The target is an archaeal HNH endonuclease: MSISLKQLEKAIKKSYCRESCHYKFLWDDKSLPDSAGHCRVVSLIVNDYFGGDILYSNVKGNPKWDHYWNRLDNGKEVDFTMDQFPKNVKFVKFKIISRKDVLSSKRTQKGYRILKKRLFKIL

The starting nanobody, numbered sequentially along its chain: QVQLQESGGGLVQAGGSLRLSCKASGIIIEEYEMTWYRQAPGKERELVALIPPGYPDYTVDSVKGRFTISRDNVQNTVYLEMNNLKPEDTAVYYCNAEDDKTDDDYWGQGTQVTVSS

Predicted structure:
């Protein structure tokens, strides 16, 4: 597969839908970007195309608010769903999390299948 | 055996307040996404408020500022504090428990809330 990070990001943005969102109430909130509720699924897709690590953390001061993103083999961090957070957001120290652990959630499995299918139609 | 038991419903005048309770047995509510839904006659069941494990608690816009969801982990009970009630809040209110790692999906029997004008 020979696509750039920029091409993948554009394709992912066109692929978001309510059914791929982890929490449907986030999609229905018009004040949030379409990326909200997609960090788990997007981290898996970036990992599919570029490998590397999936990173996991929580919003500092809000341990209920999880975040997932990527670090490529060259050390570059990739976070296509960062726009869901306030400008000054801070996170606790991240951990590396396996694909198996991210996919342990049935909601994540469903959203991943849906977004991949929609992405295939665009790429 | 998992049971969710709602209580605290009833008849109240517009502007009044009610506190709904959902007592759980057979699960530990801290580990579940706990949700209040409601269903008015002839309408689809709709989300009111929830406490998900991986996200801050959420309340829908139509009740934001009037309803508050909370939990008491010692009593294994979820609450819905309803203030400034309106006739359009009239519905059967249901407690739901869901684990996003399994297909487990538990429902209470519901409690009627009726708001008179």
């Amino acid at each position: 597969m020979s696509i750039s990070l920029k091409q993948l990001e554009k394709a992912i943005k066109k692929s978001y839908c309510r059914e791929s969102c982890h929490y449907k109430f986030l999609w229905d909130d018009k004040s949030l970007p379409d990326s909200a509720g997609h960090c788990r699924v997007v981290s898996l897709i970036v990992n599919d195309y570029f490998g590397g690590d999936i990173l996991y953390s929580n919003v500092k001061g809000n341990p209920k608010w999880d975040h997932y993103w990527n670090r490529l083999d060259n050390g570059k961090e990739v976070d296509f769903t960062m726009d869901q957070f306030p400008k000054n957001v801070k996170f606790v120290k991240f951990k590396i999390i396996s694909r198996k652990d991210v996919l342990s959630s049935k909601r994540t499995q469903k959203g991943y299948r849906i977004l991949k299918k929609r992405l295939f139609k665009i790429l | 055996q998992v049971q969710l038991q709602e209580s605290g419903g009833g008849l109240v005048q517009a502007g009044g307040s009610l506190r709904l309770s959902c007592k759980a047995s057979g699960i530990i509510i801290e580990e579940y996404e706990m949700t209040w839904y409601r269903q008015a006659p002839g309408k689809e069941r709709e989300l009111v408020a929830l406490i998900p494990p991986g996200y801050p608690d959420y309340t829908v816009d139509s009740v934001k500022g009037r309803f508050t969801i909370s939990r008491d982990n010692v009593q294994n009970t979820v609450y819905l504090e309803m203030n400034n009630l309106k006739p359009e809040d009239t519905a059967v209110y249901y407690c739901n428990a869901e684990d996003d790692k399994t297909d487990d999906d538990y429902w209470g029997q519901g409690t009627q809330v009726t708001v008179s004008s």

Every structure and binding outcome here comes from prediction, and none has been measured.

What happens when the binder takes four replacements together: L to I at position 50, P to H at position 56, D to S at position 100 and D to Y at position 103? Predicted binding is reduced. In the starting design, CDR2 residues L50 and P56 rest against the target's F25 and W65, while D100 in CDR3 hydrogen-bonds to the target's H22. The variant cannot be placed reliably, so no single replacement can be blamed. The starting sequence remains the working design.

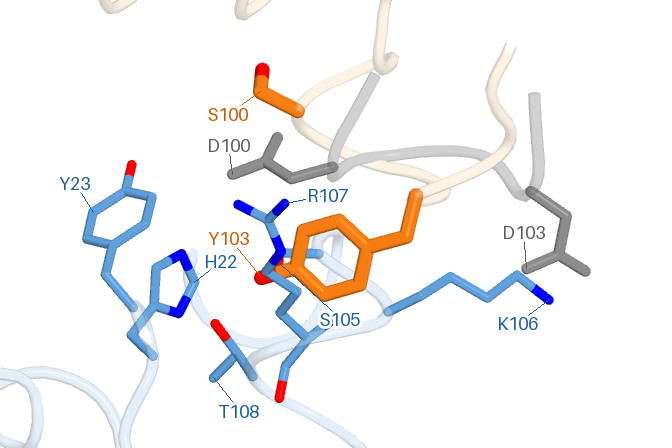
D to Y at position 103 and D to S at position 100 are overlaid on the earlier pose, with old side chains gray, new ones orange and target residues, including H22, K106 and R107, blue. Each close-up shows one of several predicted models, with close polar atoms joined by dashes; only those that persist from model to model count as bonds in the text.

How does D to E at position 100 fare alone? It ranks lower. Besides bonding to H22, the binder's aspartate lies against the target's R107 and makes backbone hydrogen bonds with S105 and K106. Glutamate keeps the charge but adds a methylene, which these surroundings may not accommodate, though there is no dependable pose to confirm it.

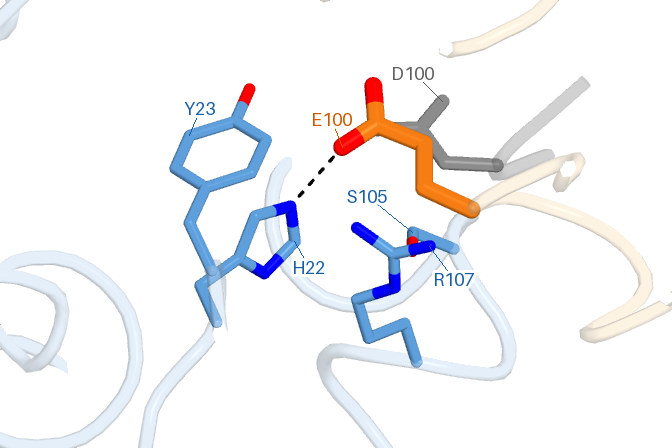
D to E at position 100 is shown with target residues H22, Y23, S105 and R107.

What does D to S at position 103 do? Predicted binding is essentially unchanged, and the working design keeps D103. Aspartate only grazes the target's K106, and serine grazes K106 and R107. Elsewhere, binder residues D57 and D100 gain salt bridges to the target's K64 and R107, while D100 loses its backbone bond with K106, apparently to little net effect.

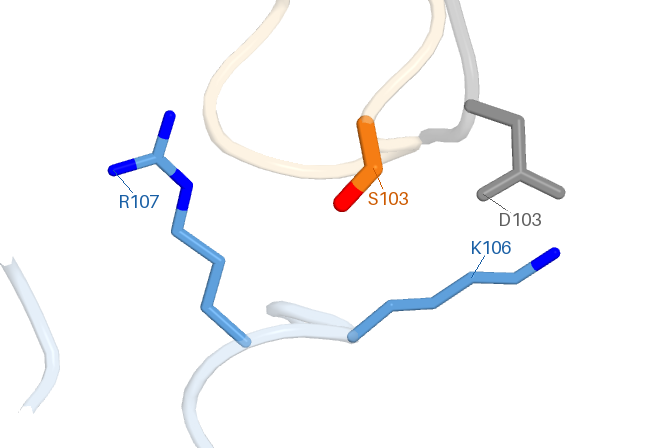
D to S at position 103 appears beside the target's K106 and R107, with the old binder laid onto the new pose.

What follows from Y to R at position 58? The modelled interaction gets weaker. The binder's tyrosine lies against the target's F25, and the arginine variant has no reliable placement. A flexible, charged side chain is probably a poor substitute for a ring beside phenylalanine.

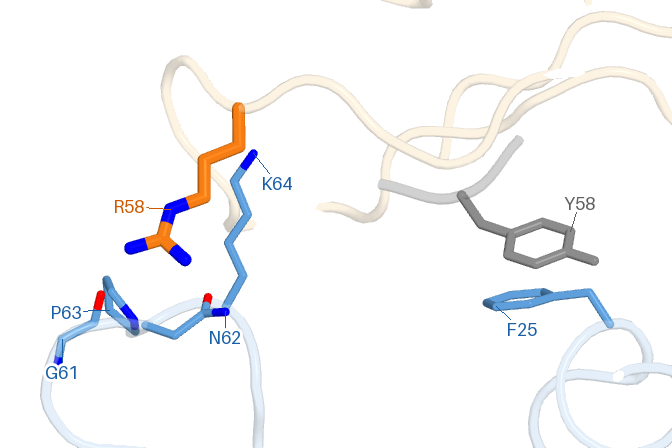
Y to R at position 58 is overlaid on the earlier pose near the target's F25, N62 and K64.

How does the binder respond to E to D at position 33, in CDR1? Predicted affinity rises, and D33 enters the working design. Either acid forms a salt bridge with the target's R107, so the gain may come from adjustments around it. The binder's D57 now pairs with the target's K64, and its D100 trades the bond to H22 for contact with S105 and a hydrogen bond to the R107 backbone.

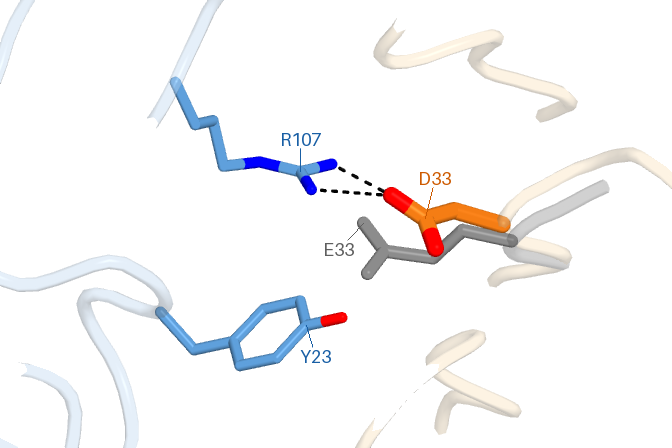
E to D at position 33 is shown with the target's Y23 and R107.

What about G to V at position 54? Predicted binding is greatly reduced. This CDR2 glycine uses its backbone to hydrogen-bond with the target's Y23 and the backbone of D66. At such close range, a branched side chain could crowd the target or distort the loop, but the variant gives no trustworthy pose in which to check.

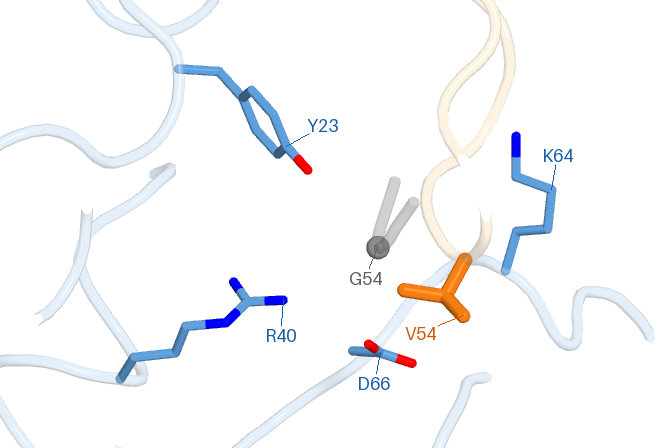
G to V at position 54 is laid onto the earlier pose among target residues Y23, R40, K64 and D66.

With D33 in place, what does Y to R at position 58 do? It ranks far lower than the working design. The ring that meets the target's F25 is again removed, and again the binder cannot be placed with confidence. A loss in both backgrounds supports the inference that this spot suits an aromatic side chain better than a positive one.

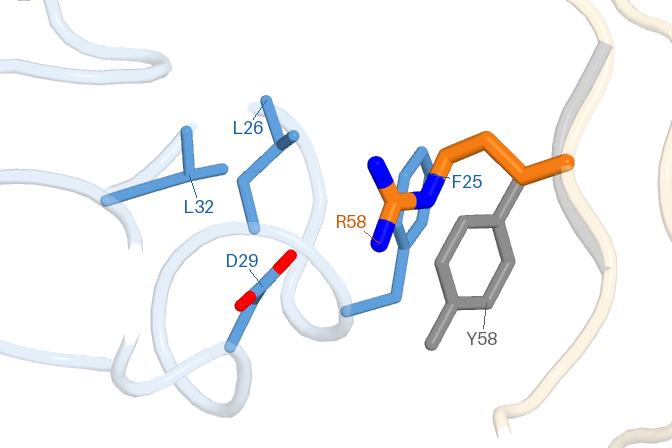
Y to R at position 58 is overlaid on the earlier pose with the target's F25, L26, D29 and L32.

What comes of P to V at position 53? The modelled interaction gets much stronger, and V53 is carried forward. The local contacts do not explain this, since proline sits against the target's Y23 while valine only brushes Y23 and K64. Removing the proline ring may let CDR2 settle differently. In CDR3, the binder's D100 regains its hydrogen bond to the target's H22 and makes backbone bonds with S105 and R107, while giving up other contacts, including a salt bridge to R107.

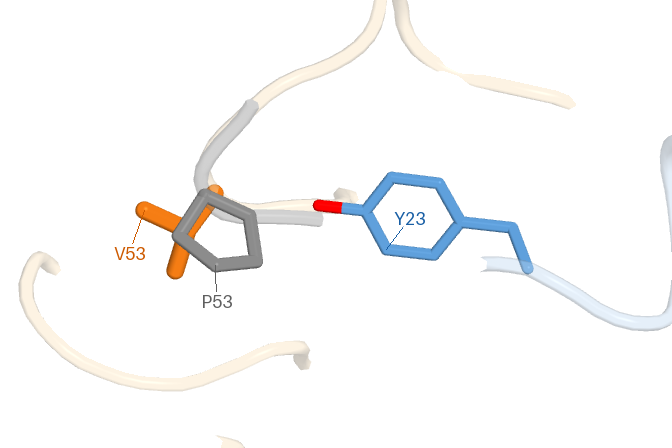
P to V at position 53 is shown beside the target's Y23.

Where does Y to D at position 55 leave the design? Predicted affinity falls sharply. The binder's Y55 nestles among the target's Y23, F25, L26 and W65, and its backbone bonds to that of K64. Aspartate yields no credible pose, plausibly because a small, charged group cannot cover this largely aromatic patch and is costly to remove from water.

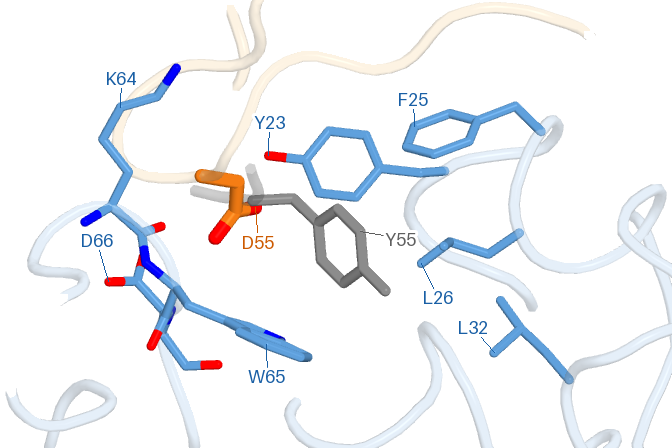
Y to D at position 55 is laid onto the earlier pose among target residues including Y23, F25, L26 and W65.

What is the effect of D to T at position 100? The replacement is predicted to diminish binding. Threonine preserves the backbone hydrogen bonds to the target's S105, K106 and R107 and still leans on R107. It lacks the bond to H22 and the negative charge, which suggests that the carboxylate adds something the backbone cannot supply.

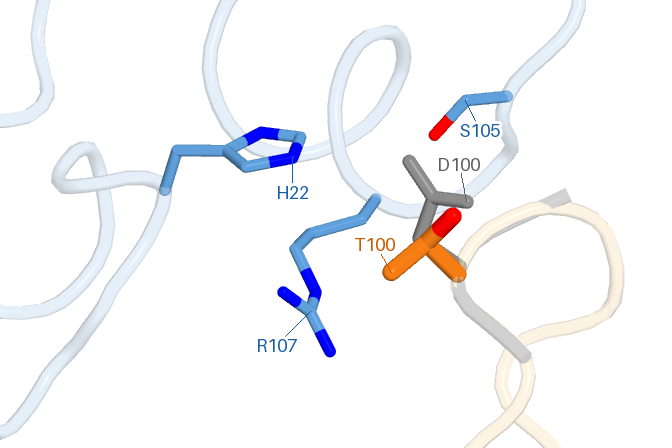
D to T at position 100 is shown with the target's H22, S105 and R107.

Now that the binder carries D33 and V53, how does D to E at position 100 fare? Predicted binding is improved, and E100 joins the working design. Glutamate keeps the hydrogen bond to the target's H22, the backbone bonds along S105 to R107 and the contact with R107, and it also rests against S105. The same replacement ranks lower in the starting sequence, so the value of the extra length seems to depend on position 33, position 53 or both.

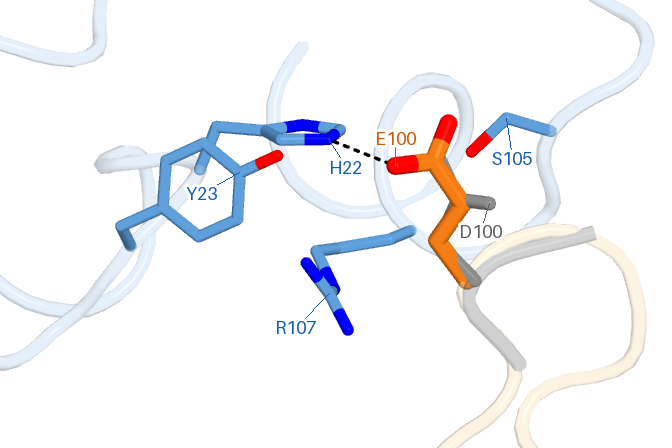
D to E at position 100 appears among target residues H22, Y23, S105 and R107.

What does V to G at position 53 bring? The design ranks far lower. Valine's own contacts are faint, and glycine still skims the target's K64, but the whole binder shifts. Its D33 loses the salt bridge to R107 and meets F25, its P52 leaves Y23 and F25, and its Y37 reaches the target's D28. Glycine's flexibility may be responsible, with valine serving mainly to shape the loop.

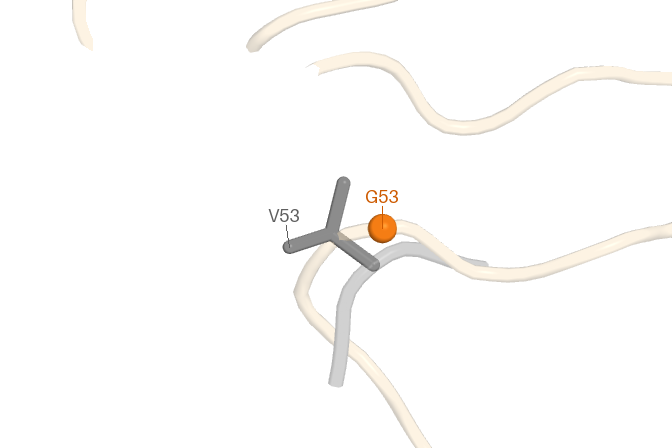
V to G at position 53 is shown with the old binder laid onto the new pose and no target residue near enough to draw.

What happens in a trial combining D to E at position 33, G to S at position 54, D to S at position 99 and D to L at position 103? Predicted affinity rises, and the working design takes all four. The binder's E33 keeps the salt bridge to the target's R107 and also reaches Y23. Its S54 retains the backbone bond to Y23 and hydrogen-bonds to the target's D66 in place of glycine's backbone pairing, so a small polar side chain appears to fit where valine may not.

In CDR3, position 99 has no lasting target contact before or after. L103 gives up aspartate's salt bridge with the target's K110 and lies along K106 and R107, whose long side chains offer nonpolar surface. The binder's E100 also gains close contact with H22 and Y23 and a hydrogen bond to Y23. The credit cannot be assigned to any one replacement.

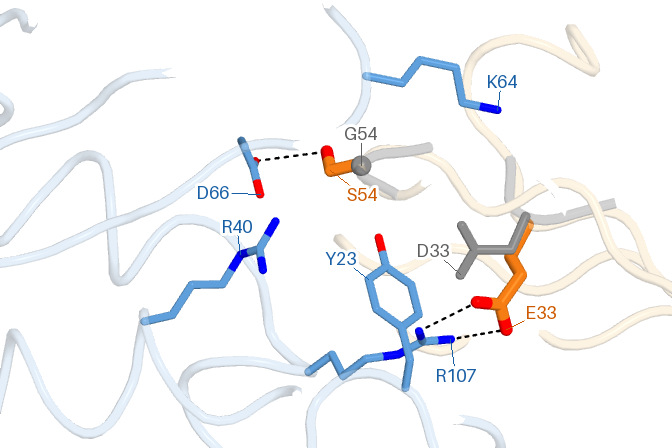
G to S at position 54 and D to E at position 33 are shown with the target's Y23, R40, K64, D66 and R107.

How do Y to V at position 55, E to D at position 98, E to V at position 100 and K to Y at position 101 act together? The modelled interaction gets much weaker. Of tyrosine's partners on the target, V55 keeps only F25. The binder's D98 preserves the salt bridge to R107, but V100 loses its own, along with the hydrogen bonds to H22, Y23, S105 and K106. Its Y101 touches S105 where lysine had a backbone bond to K106, and its E33 also parts from R107. Lost aromatic coverage and lost polar contacts could both contribute.

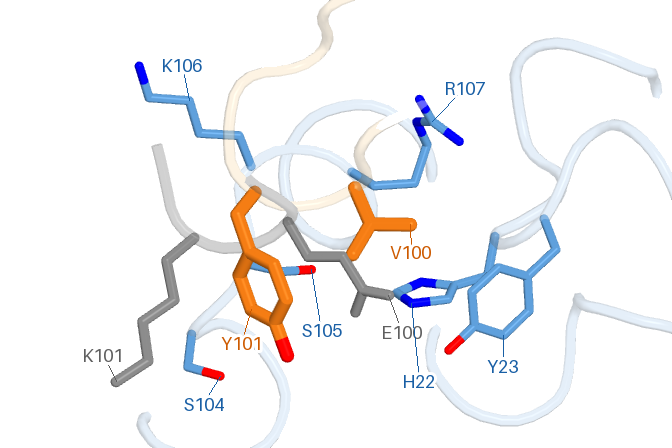
E to V at position 100 and K to Y at position 101 appear with target residues H22, Y23 and S104 to R107.

And E to Y at position 100 by itself? Predicted binding is reduced. Tyrosine still hydrogen-bonds to the target's Y23, lies against Y23 and R107, and keeps the backbone bonds with K106 and R107. However, the links to H22 and S105 and the salt bridge to R107 disappear, and the binder's E33 loses touch with Y23. A neutral ring seems unable to replace an acid between histidine and arginine.

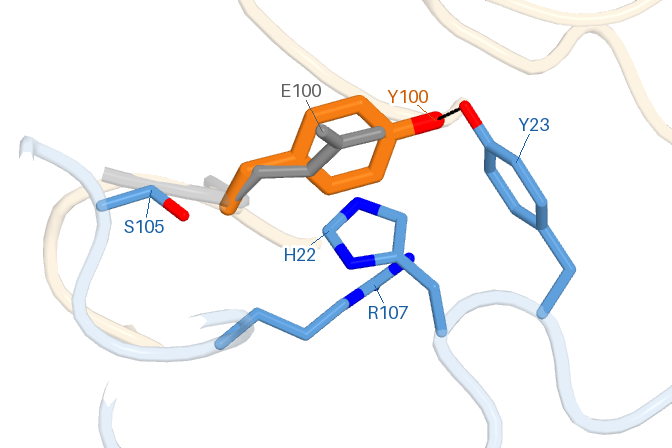
E to Y at position 100 is shown with the target's H22, Y23, S105 and R107.

What results from D to T at binder position 105? The design ranks about the same, and the replacement is not kept. Neither side chain makes steady contact with the target, which probably explains why removing this CDR3 charge matters so little.

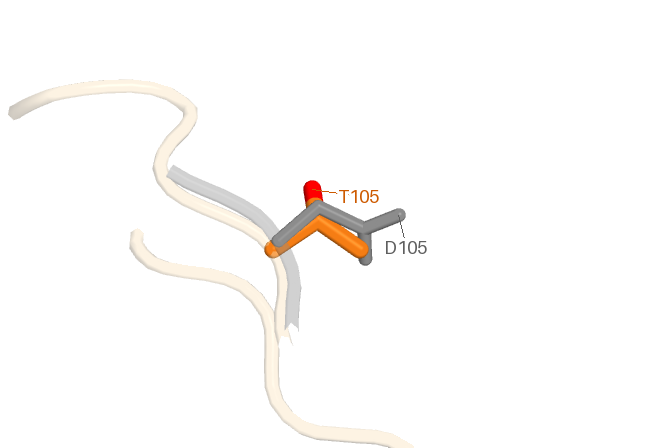
D to T at binder position 105 is shown with no target residue close enough to draw.

What is the outcome of V to E at position 53, Y to M at position 55, Y to V at position 58 and L to I at position 103? Predicted affinity falls steeply. The binder loses both tyrosines that meet the target's F25, gains a charge beside Y23 and K64, and changes the branching next to K106 and R107. Earlier trials make the missing rings likely suspects, but with no reliable pose and no replacement isolated, the cause stays uncertain.

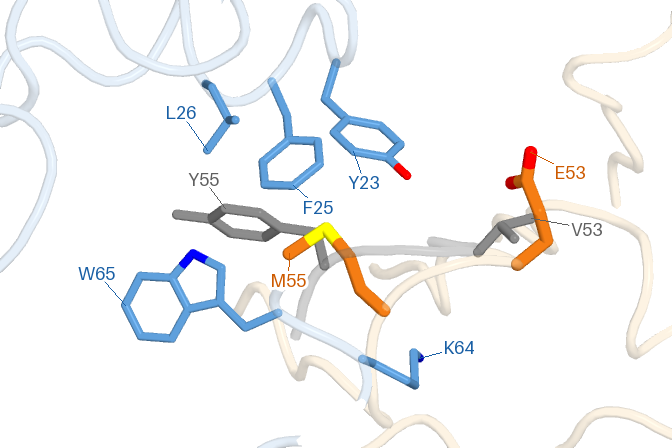
Y to M at position 55 and V to E at position 53 are overlaid on the earlier pose with the target's Y23, F25, L26, K64 and W65.

The best design overall carries V53, S54, S99, E100 and L103, with position 33 back at its original glutamate. It ranks far higher than the start, and its interface is predicted with confidence.

Its sequence is: QVQLQESGGGLVQAGGSLRLSCKASGIIIEEYEMTWYRQAPGKERELVALIPVSYPDYTVDSVKGRFTISRDNVQNTVYLEMNNLKPEDTAVYYCNAESEKTLDDYWGQGTQVTVSS

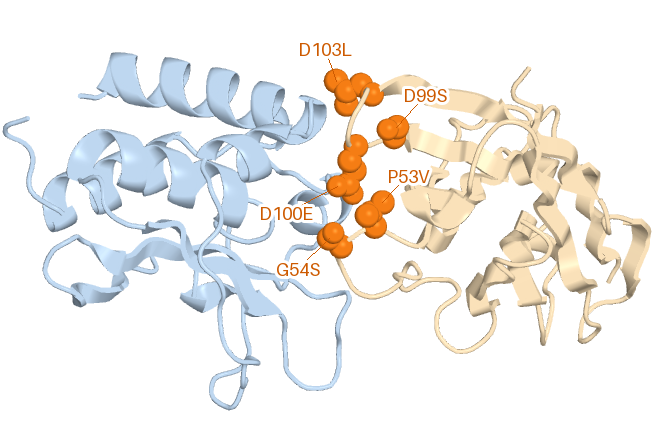
The whole final complex is shown with the target pale blue, the binder pale orange and the side chains that differ from the start as orange spheres.

Against this target, the predictions favor a binder that covers the patch formed by Y23, F25, L26 and W65 with aromatic and nonpolar side chains. In CDR2, that means tyrosines at positions 55 and 58, supported by L50, P52 and P56. Valine is the best residue tried at position 53, apparently for loop shape. Position 54 suits something small, glycine or serine, next to the target's D66, and an acid at position 57 pairs with the target's K64.

Around the target's R107, the predictions favor acids at binder positions 33, 98 and 100, together with backbone hydrogen bonds from CDR3 to the target's S105, K106 and R107. Position 100 does best with a carboxylate that also reaches H22, and the preferred length depends on the rest of the binder. Position 103 is more permissive, and binder positions 99 and 105 make no steady contact. The replacements to avoid are those that strip the rings from 55 or 58, put glycine at 53 or valine at 54, or leave position 100 neutral.